The starting design is an antibody Fv set against an SCP2 domain-containing protein from Actinomycetota, possibly just one domain of it.

Target: MNKEIFNYLETVTQSLNINNKDNLNKIYLQIISDEDITTINLGNSNIGFENEVDYLIIKMDESTFFNLKDNKKHPEDLMFDEKIKIKGNLDLLK

Starting design: VH: EVQLVESGGGLVQPGRSLRLSCTASGFSLSDAWMSWVRQAPGKGLEWVAEINNNENEDHTEYAESVKGRFTISRDDSKSIVYLQMNSLRTEDTALYYCTRVLPVVGPNLFRISFFIYVWGKGTTVTVSS VL: DIQMTQSPSSVSASVGDRVTITCRASQSIEYYLNWYQQKPGKAPKLLIYAASYLRSGVPSRFSGSGSGTDFTLTISSLQPEDFASYFCQQTVVYPRTFGGGTKVEME

The predicted pose of the binder on its target:
Amino acid sequence: MNKEIFNYLETVTQSLNINNKDNLNKIYLQIISDEDITTINLGNSNIGFENEVDYLIIKMDESTFFNLKDNKKHPEDLMFDEKIKIKGNLDLLK
Amino acid sequence: EVQLVESGGGLVQPGRSLRLSCTASGFSLSDAWMSWVRQAPGKGLEWVAEINNNENEDHTEYAESVKGRFTISRDDSKSIVYLQMNSLRTEDTALYYCTRVLPVVGPNLFRISFFIYVWGKGTTVTVSS
Amino acid sequence: DIQMTQSPSSVSASVGDRVTITCRASQSIEYYLNWYQQKPGKAPKLLIYAASYLRSGVPSRFSGSGSGTDFTLTISSLQPEDFASYFCQQTVVYPRTFGGGTKVEME
């Protein structure tokens, strides 16, 4: 569990407007690092995924997260190359 | 290399049907959002139909001008997207592009944009008496 | 449906000129706006997504700005390969409507 990931997620979630806050509890970031998979709830920062009906998971490995965060790769190239995968209700990000 | 190749266009009379095919290569069709966009001669672009990936239940949406007459579908095993066009009208005359739509998560992770990343070369449909 | 109004419908310009194209939405689309370039006889190509994000490989002379209902595509110094038609598209709701297009022509 990289502390830099947690710090960045706090920064990003604080920049959201009020209408998106209710959806954050349904959105998860899943980070794959070697043999470990960590799933983080973006609304409360809890580790783990509850089996919910209405959710969104954004999945990537740790290197992809830093490439996206640090603007080292274009987001569209990461999506096109399937380095970022999205599962669930996309309307939660609107 | 990702490629989209349309076929099945032609000259048809009003009221008839035509099925367009789009052969996709270089990616897994079941993971993709696909759409059809048309362009009448000398005119702008018109979004026609879209089909979501399997994770989103292959949800489909249509422009009002074609709803009830056109059906988008896909056969993932053959890597083909179809546009079934029934009850064709003269105003359906256009170059039809098969397109791959890409959802993109920005650096802040909370905004998704959709855009057409790959366009085919198009297939021409002419509806004329 | 959200209507996208593009202006001007055409512009005559010379190499080196600054060209500005506008796109107005009939209701707020936040920043969910794309810009495409289409050369005669070719399929369109994406230039800009999310109002201001340049697609990988697009020259930096292209820029996008705006949010809500009013958007601008700017070509800071027109090059010979930039004579083309340009289209905006909103993606906030279905149908994902396009603007009517702007043709940039050599003077």

All structures and effects here are computed, by predicting each complex and scoring its interface, and none is measured. Numbering is sequential along each chain. Binder residues are marked VH or VL, and unmarked residues are the target's.

The long CDR-H3 supplies most of the interface. VH Phe110 lies on a hydrophobic patch around Val12 and Leu16, while VH Leu102, VH Val104 and VH Tyr117 cover the helix from Pro75 to Phe80. VL Tyr49 and VL Ser56 hydrogen-bond to that helix's acidic residues. Elsewhere, VH Trp33 and VH Phe114 rest against Leu90.

## Step 1: VH 102 and VL 56

VH p.Leu102Pro replaces a leucine lying against Glu76, Met79 and Phe80. VL p.Ser56Ala replaces a serine that touches His74 and hydrogen-bonds to Asp77 and, through its backbone, Glu76. The pair is inferior by the score to the starting design, which remains the baseline. No reliable pose emerges. Proline may distort the loop, and alanine lacks the hydroxyl, but their effects cannot be separated.

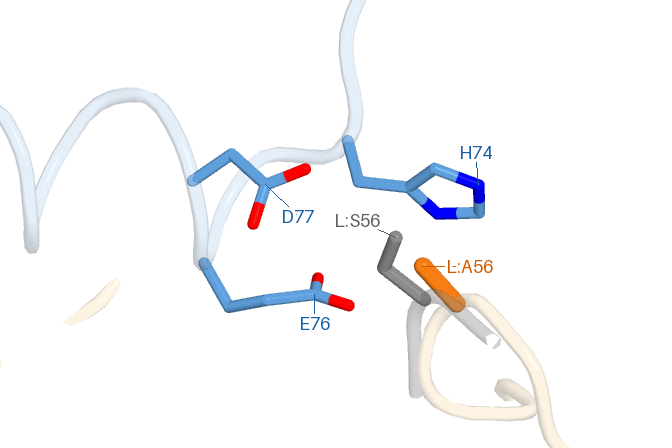
VL p.Ser56Ala beside His74, Glu76 and Asp77, with the old side chain gray, the new one orange and target residues blue. Throughout, dashed lines are the polar contacts of just the one model drawn; the description keeps to bonds found in a majority of the models.

## Step 2: VH 115 and 117

VH p.Phe115Tyr and VH p.Tyr117Val alter two rings that contact Glu76; the tyrosine also meets Phe80 and hydrogen-bonds to Asp77. The variant comes out behind in the prediction, with its placement uncertain. Valine may be too short to cover the helix, or the added hydroxyl may fit poorly.

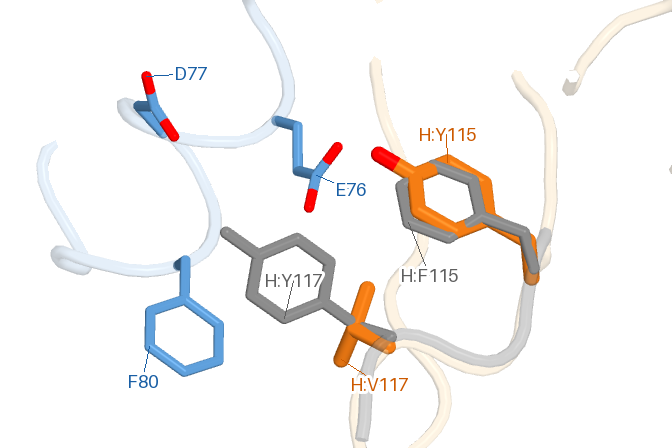
VH p.Tyr117Val and VH p.Phe115Tyr near Glu76, Asp77 and Phe80.

## Step 3: VH 103 and 117

VH p.Pro103Leu changes a proline resting on Met79, and VH p.Tyr117Phe removes the hydroxyl directed at Asp77. By the score, this combination is inferior. It yields no dependable contacts, so the lost hydrogen bond and a looser loop both remain possible causes.

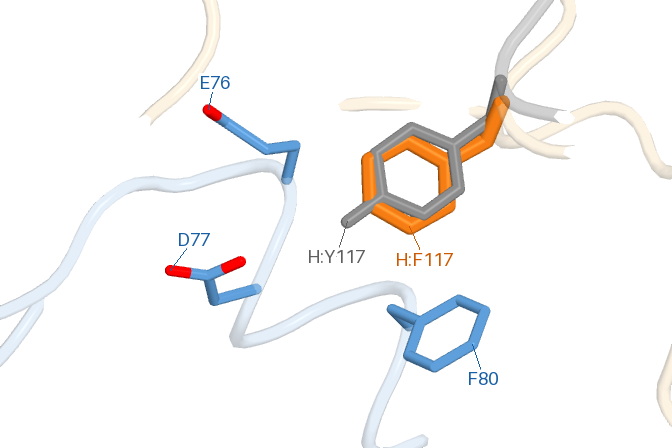
VH p.Tyr117Phe with Glu76, Asp77 and Phe80.

## Step 4: VH 100, VL 49 and 54

VH p.Arg100Gly removes a side chain lying on Phe80, and VL p.Tyr49Val removes a ring that touches and hydrogen-bonds to Glu76. VL p.Leu54Tyr enlarges a residue that only grazes His74 and Glu76. Together they fall behind in the prediction, and the complex has no settled arrangement. Shrinking two side chains on the same helix plausibly costs support, though the added bulk could also matter.

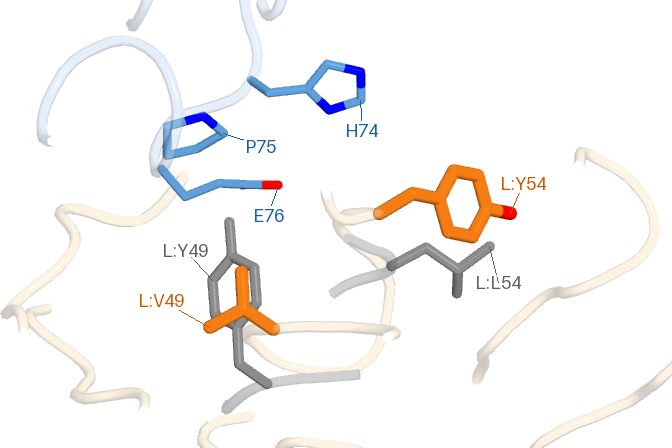
VL p.Tyr49Val and VL p.Leu54Tyr beside His74, Pro75 and Glu76.

## Step 5: VH 107 and VL 32

VH p.Pro107Arg changes a residue whose backbone hydrogen-bonds to Tyr8, while VL p.Tyr32Gly removes a ring just brushing Leu93. The result is about level with the baseline, and neither mutation is kept. Arginine retains the Tyr8 bond, adds one to the Lys69 backbone and touches Asn71; glycine makes no steady contact. The new contacts may be worth little, or the glycine may offset them.

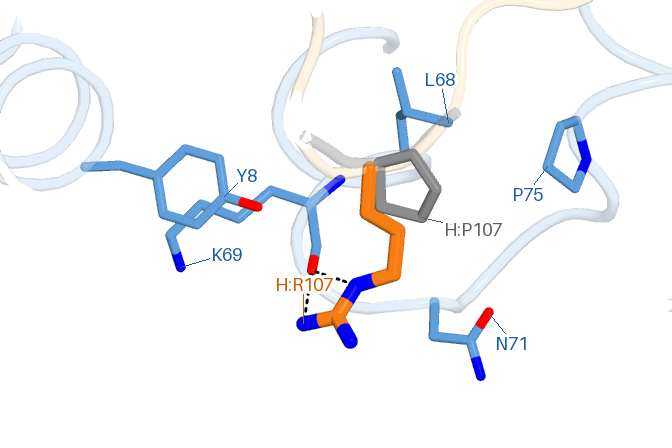
VH p.Pro107Arg among Tyr8, Leu68, Lys69, Asn71 and Pro75.

## Step 6: VH 106 and VL 56

VH p.Gly106Phe adds a ring where glycine scarcely reaches Leu68. VL p.Ser56Thr adds a methyl to the serine bonded to Glu76 and Asp77. The score hardly moves, so the baseline stands. Phenylalanine remains marginal, and VH Leu109 gains contact with Leu68. Threonine loses the serine's hydrogen bonds, suggesting that they are dispensable or compensated here.

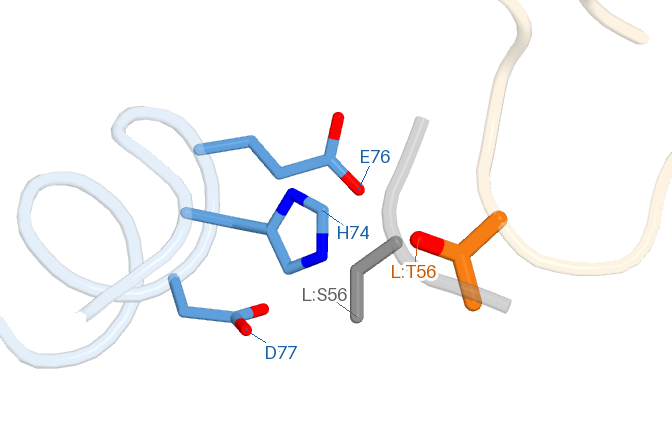
VL p.Ser56Thr next to His74, Glu76 and Asp77.

## Step 7: VH 110

VH p.Phe110Asp replaces the ring that covers Val12, Thr13, Leu16, Leu24, Leu42 and Leu93. This single mutation is inferior by the score and leaves the binder without a trustworthy pose. A short, charged side chain probably gives up hydrophobic packing and is costly to strip of water on such a nonpolar patch.

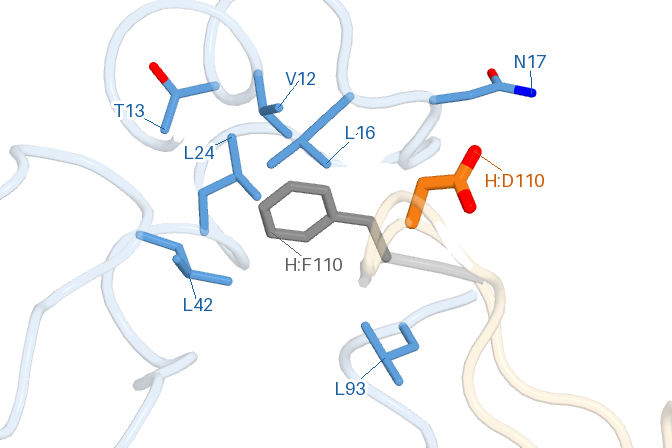
VH p.Phe110Asp amid Val12, Thr13, Leu16, Leu24, Leu42 and Leu93.

## Step 8: VL 55

VL p.Arg55Asn removes a positive charge in glancing contact with Glu76. The prediction is essentially unchanged, and the mutation is set aside. Asparagine is equally peripheral, while VH Pro107 picks up Pro75. The arginine's charge appears to contribute little.

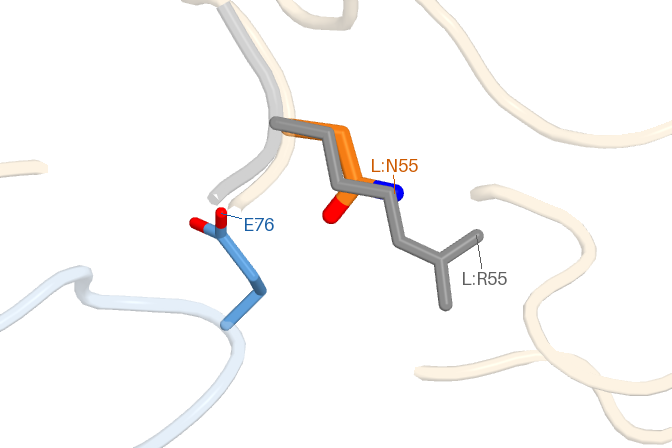
VL p.Arg55Asn near Glu76.

## Step 9: VL 49 and 92

VL p.Tyr49Ile replaces the tyrosine hydrogen-bonded to Glu76, and VL p.Val92Asp changes a valine that skims Lys94. The variant roughly ties with the baseline and is not adopted. Isoleucine still touches Glu76 without the bond, and aspartate's backbone bonds to Lys94. VH Glu55 gains a salt bridge with Lys87, but VH Arg100 leaves Phe80 and VH Leu102 leaves Glu76. Gains and losses may cancel.

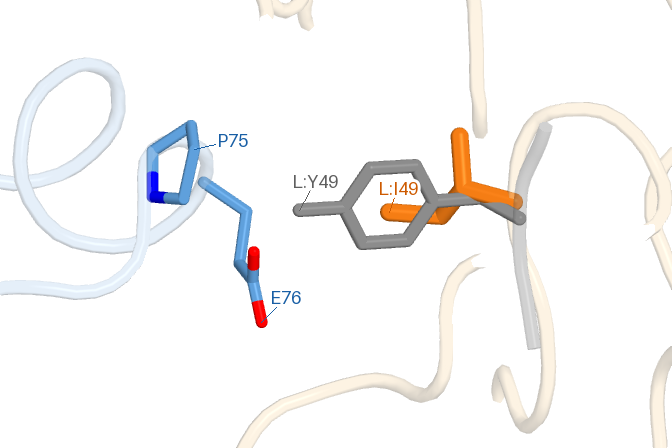
VL p.Tyr49Ile beside Pro75 and Glu76.

## Step 10: VH 103 and 114, VL 56

VH p.Pro103Ile and VH p.Phe114Trp enlarge residues on Met79 and Leu90, respectively. VL p.Ser56Asn alters the serine at His74, Glu76 and Asp77. The prediction puts this set behind, with no clear docking. As in step 3, losing the proline may unsettle CDR-H3, but crowding at either other site is also possible.

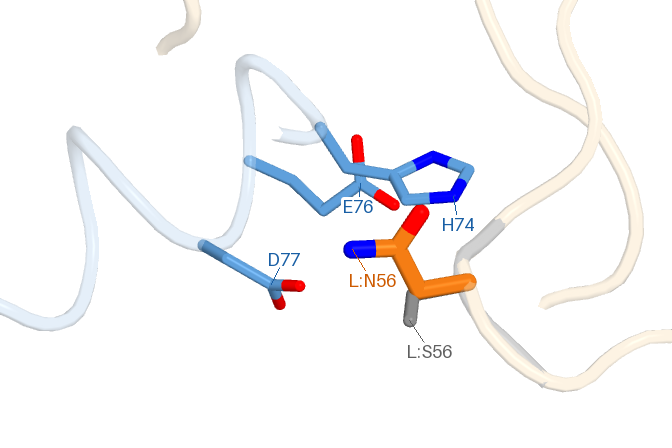
VL p.Ser56Asn, overlaid on the earlier design's pose, with His74, Glu76 and Asp77.

## Step 11: VH 56 and VL 56

VH p.Asn56Met changes a residue lightly touching Gly88 and Leu90, and VL p.Ser56Asp replaces the serine bonded to Glu76 and Asp77. The pair proves inferior by the score and cannot be placed reliably. Repulsion between the new aspartate and those acidic residues is plausible, although methionine is not tested alone.

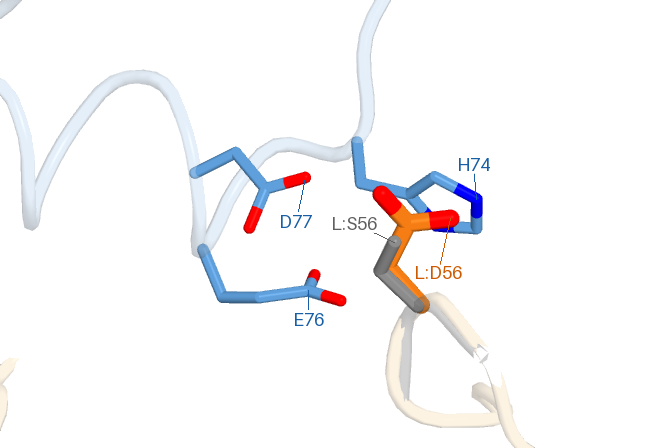
VL p.Ser56Asp, overlaid on the earlier design's pose, near His74, Glu76 and Asp77.

## Step 12: VH 105, VL 32 and 55

VH p.Val105Leu lengthens a side chain on Ile86. VL p.Tyr32Phe and VL p.Arg55Lys change residues at the fringes of Leu93 and Glu76, respectively. The outcome is about even, and none carries forward. Leucine extends to Ile58 and Ile84, phenylalanine meets Lys94, and lysine lies against Glu76. VH Glu55 also forms a salt bridge with Lys87. These added contacts do not explain the flat result.

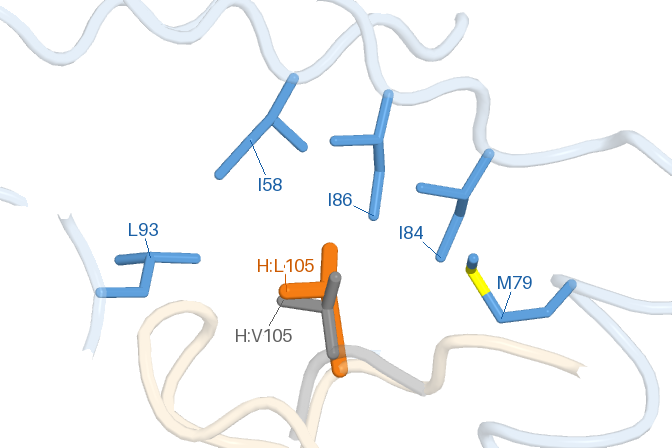
VH p.Val105Leu among Ile58, Met79, Ile84, Ile86 and Leu93.

## Step 13: VH 106

VH p.Gly106Leu gives a side chain to the glycine that grazes Leu68. It comes out ahead in the prediction and becomes the baseline. Leucine itself hardly touches the target, but its neighbours engage further: VH Val105 reaches Met79 and Ile84, and VH Pro107 reaches Leu68. Meanwhile VH Arg100 and VH Leu102 lose Phe80, and VH Tyr117 loses Glu76.

The benefit is probably indirect, through the loop's shape. Phenylalanine here brings no net gain in step 6, so either side-chain shape matters or the accompanying mutation masks a benefit.

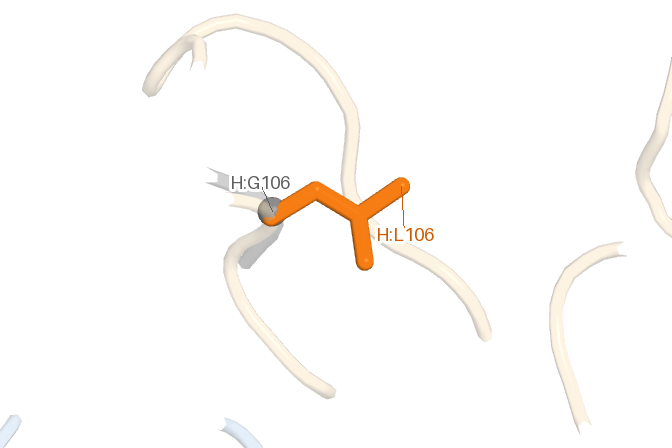
VH p.Gly106Leu, with no target residue close enough to draw.

## Step 14: VH 107 and 108, VL 49

VH p.Pro107Met replaces the proline that bonds to Tyr8 and now rests on Leu68. VH p.Asn108Trp enlarges a residue skimming Tyr8 and Val12, and VL p.Tyr49Ile removes a hydrogen-bond partner of Glu76. The variant is far inferior by the score, and no credible pose results. Steps 5 and 9 tolerate losing this proline and this tyrosine, so suspicion falls on tryptophan's bulk, though the combination or the changed baseline could be responsible.

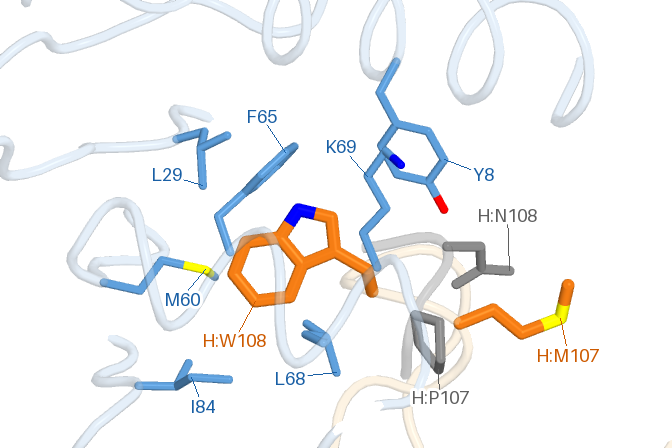
VH p.Asn108Trp and VH p.Pro107Met, overlaid on the earlier design's pose, with Tyr8, Phe65, Leu68 and Lys69.

## Step 15: VH 56, 108 and 110

VH p.Asn56Tyr changes a residue loosely touching Gly88, Asn89 and Leu90, and VH p.Asn108Asp one at the edge of Tyr8 and Val12. VH p.Phe110Leu replaces the ring on Val12, Thr13, Leu16, Leu24 and Leu42. This set is superior by the score, and all three mutations enter the baseline.

Tyrosine lies against Asn89 and hydrogen-bonds to the Val53 backbone, aspartate stays peripheral, and leucine keeps Val12, Thr13 and Leu16. VH Val105 trades Met79 and Ile84 for Ile58, while VH Ile112 gains Leu90 and VH Phe114 gains Lys94. Tyrosine's reach may help, and leucine preserves the nonpolar character lost in step 7, but no single mutation can take the credit.

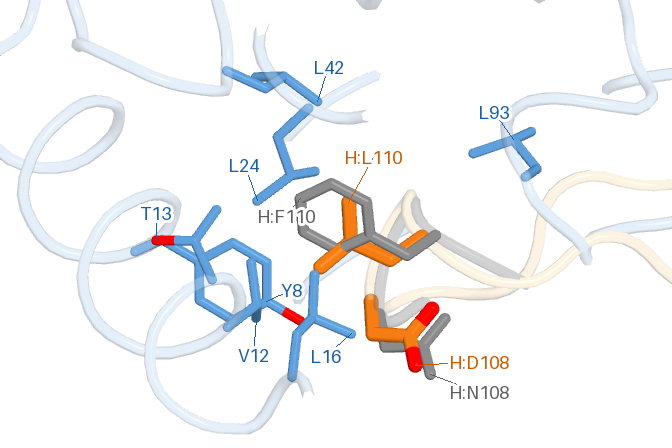
VH p.Phe110Leu and VH p.Asn108Asp with Tyr8, Val12, Thr13, Leu16, Leu24 and Leu42.

## Step 16: VH 28 and 54

VH p.Ser28Thr changes a residue with no stable target contact, and VH p.Asn54Glu one that brushes the stretch from Gly88 to Asp91. The pair comes out ahead in the prediction and is carried forward. Neither new side chain holds a steady contact. VH Tyr56 now bonds to the Gly88 backbone and touches Leu90, while the contacts just gained by VH Ile112 and VH Phe114 lapse and VH Asp31 nears the like-charged Glu82. CDR-H2 may sit better, but the contacts give no clear explanation.

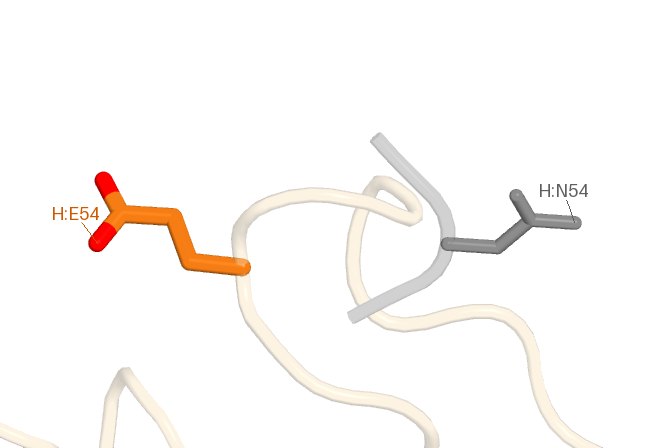
VH p.Asn54Glu, with the old binder overlaid on the new pose and no target residue near enough to draw.

## Step 17: VH 56, 114 and 115

VH p.Tyr56Phe removes the hydroxyl from the tyrosine bonded to Gly88. VH p.Phe114Gly and VH p.Phe115Leu replace rings on Leu90 and Glu76, respectively. By the score the variant is inferior, so the baseline holds. The new phenylalanine spans Ile86, Lys87, Gly88 and Leu90 without the hydrogen bond, and glycine makes no lasting contact. Leucine shifts to Phe80, which VH Val2 and VH Arg100 no longer touch. The missing bond and the lost packing could each contribute.

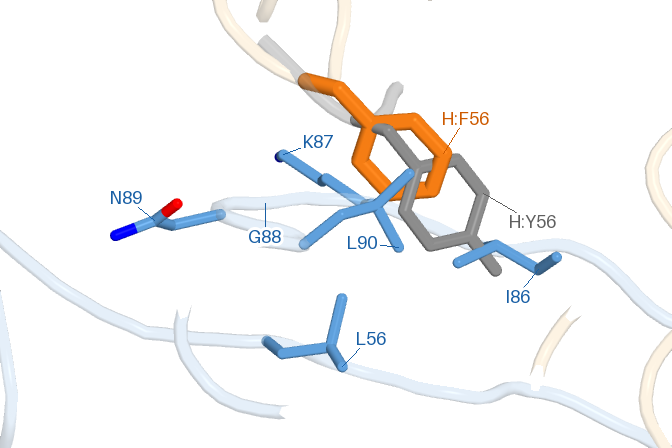
VH p.Tyr56Phe, with the old binder overlaid on the new pose, near Ile86, Lys87, Gly88 and Leu90.

## The resulting design

The best design is that of step 16, far superior to the start by the score and with a confidently predicted interface. Its mutations are all in VH: p.Ser28Thr, p.Asn54Glu, p.Asn56Tyr, p.Gly106Leu, p.Asn108Asp and p.Phe110Leu.

Final design: VH: EVQLVESGGGLVQPGRSLRLSCTASGFTLSDAWMSWVRQAPGKGLEWVAEINNEEYEDHTEYAESVKGRFTISRDDSKSIVYLQMNSLRTEDTALYYCTRVLPVVLPDLLRISFFIYVWGKGTTVTVSS VL: DIQMTQSPSSVSASVGDRVTITCRASQSIEYYLNWYQQKPGKAPKLLIYAASYLRSGVPSRFSGSGSGTDFTLTISSLQPEDFASYFCQQTVVYPRTFGGGTKVEME

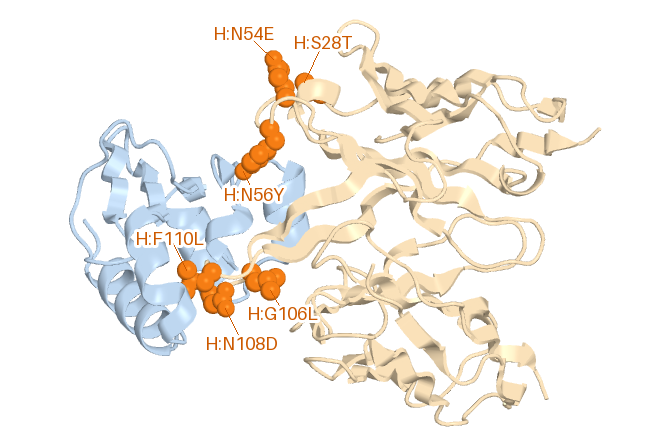
The whole final complex, with the target pale blue, the binder pale orange and side chains that differ from the start as orange spheres.

## What this target wants

The predictions favor a largely hydrophobic CDR-H3. VH Leu102 and VH Val104 cover the helix around Met79, VH Val105 meets Ile58, Met79, Ile84 and Ile86, VH Leu109 meets Phe65, and VH Ile112 meets Ile86 and Leu93. VH 110 suits a nonpolar side chain, phenylalanine or leucine, against Val12 and Leu16. Leucine at VH 106 is the only gain isolated to one mutation, and it seems to act by shaping the loop.

Around this core, the favored design keeps aromatic rings: VH Trp33 and VH Phe114 on Leu90, VH Phe115 and VH Tyr117 on the Glu76 helix, and VH Tyr56 bonded to the Gly88 backbone. Beside Glu76, a small neutral hydroxyl residue suits VL 56, and VL 49 keeps tyrosine, with isoleucine tolerated in one combination.

The clearest thing to avoid is aspartate at VH 110. With less certainty, because the mutations come in groups, the predictions also disfavor an acid at VL 56, tryptophan at VH 108, and replacing VH Leu102, VH Pro103, VH Phe114, VH Phe115 or VH Tyr117.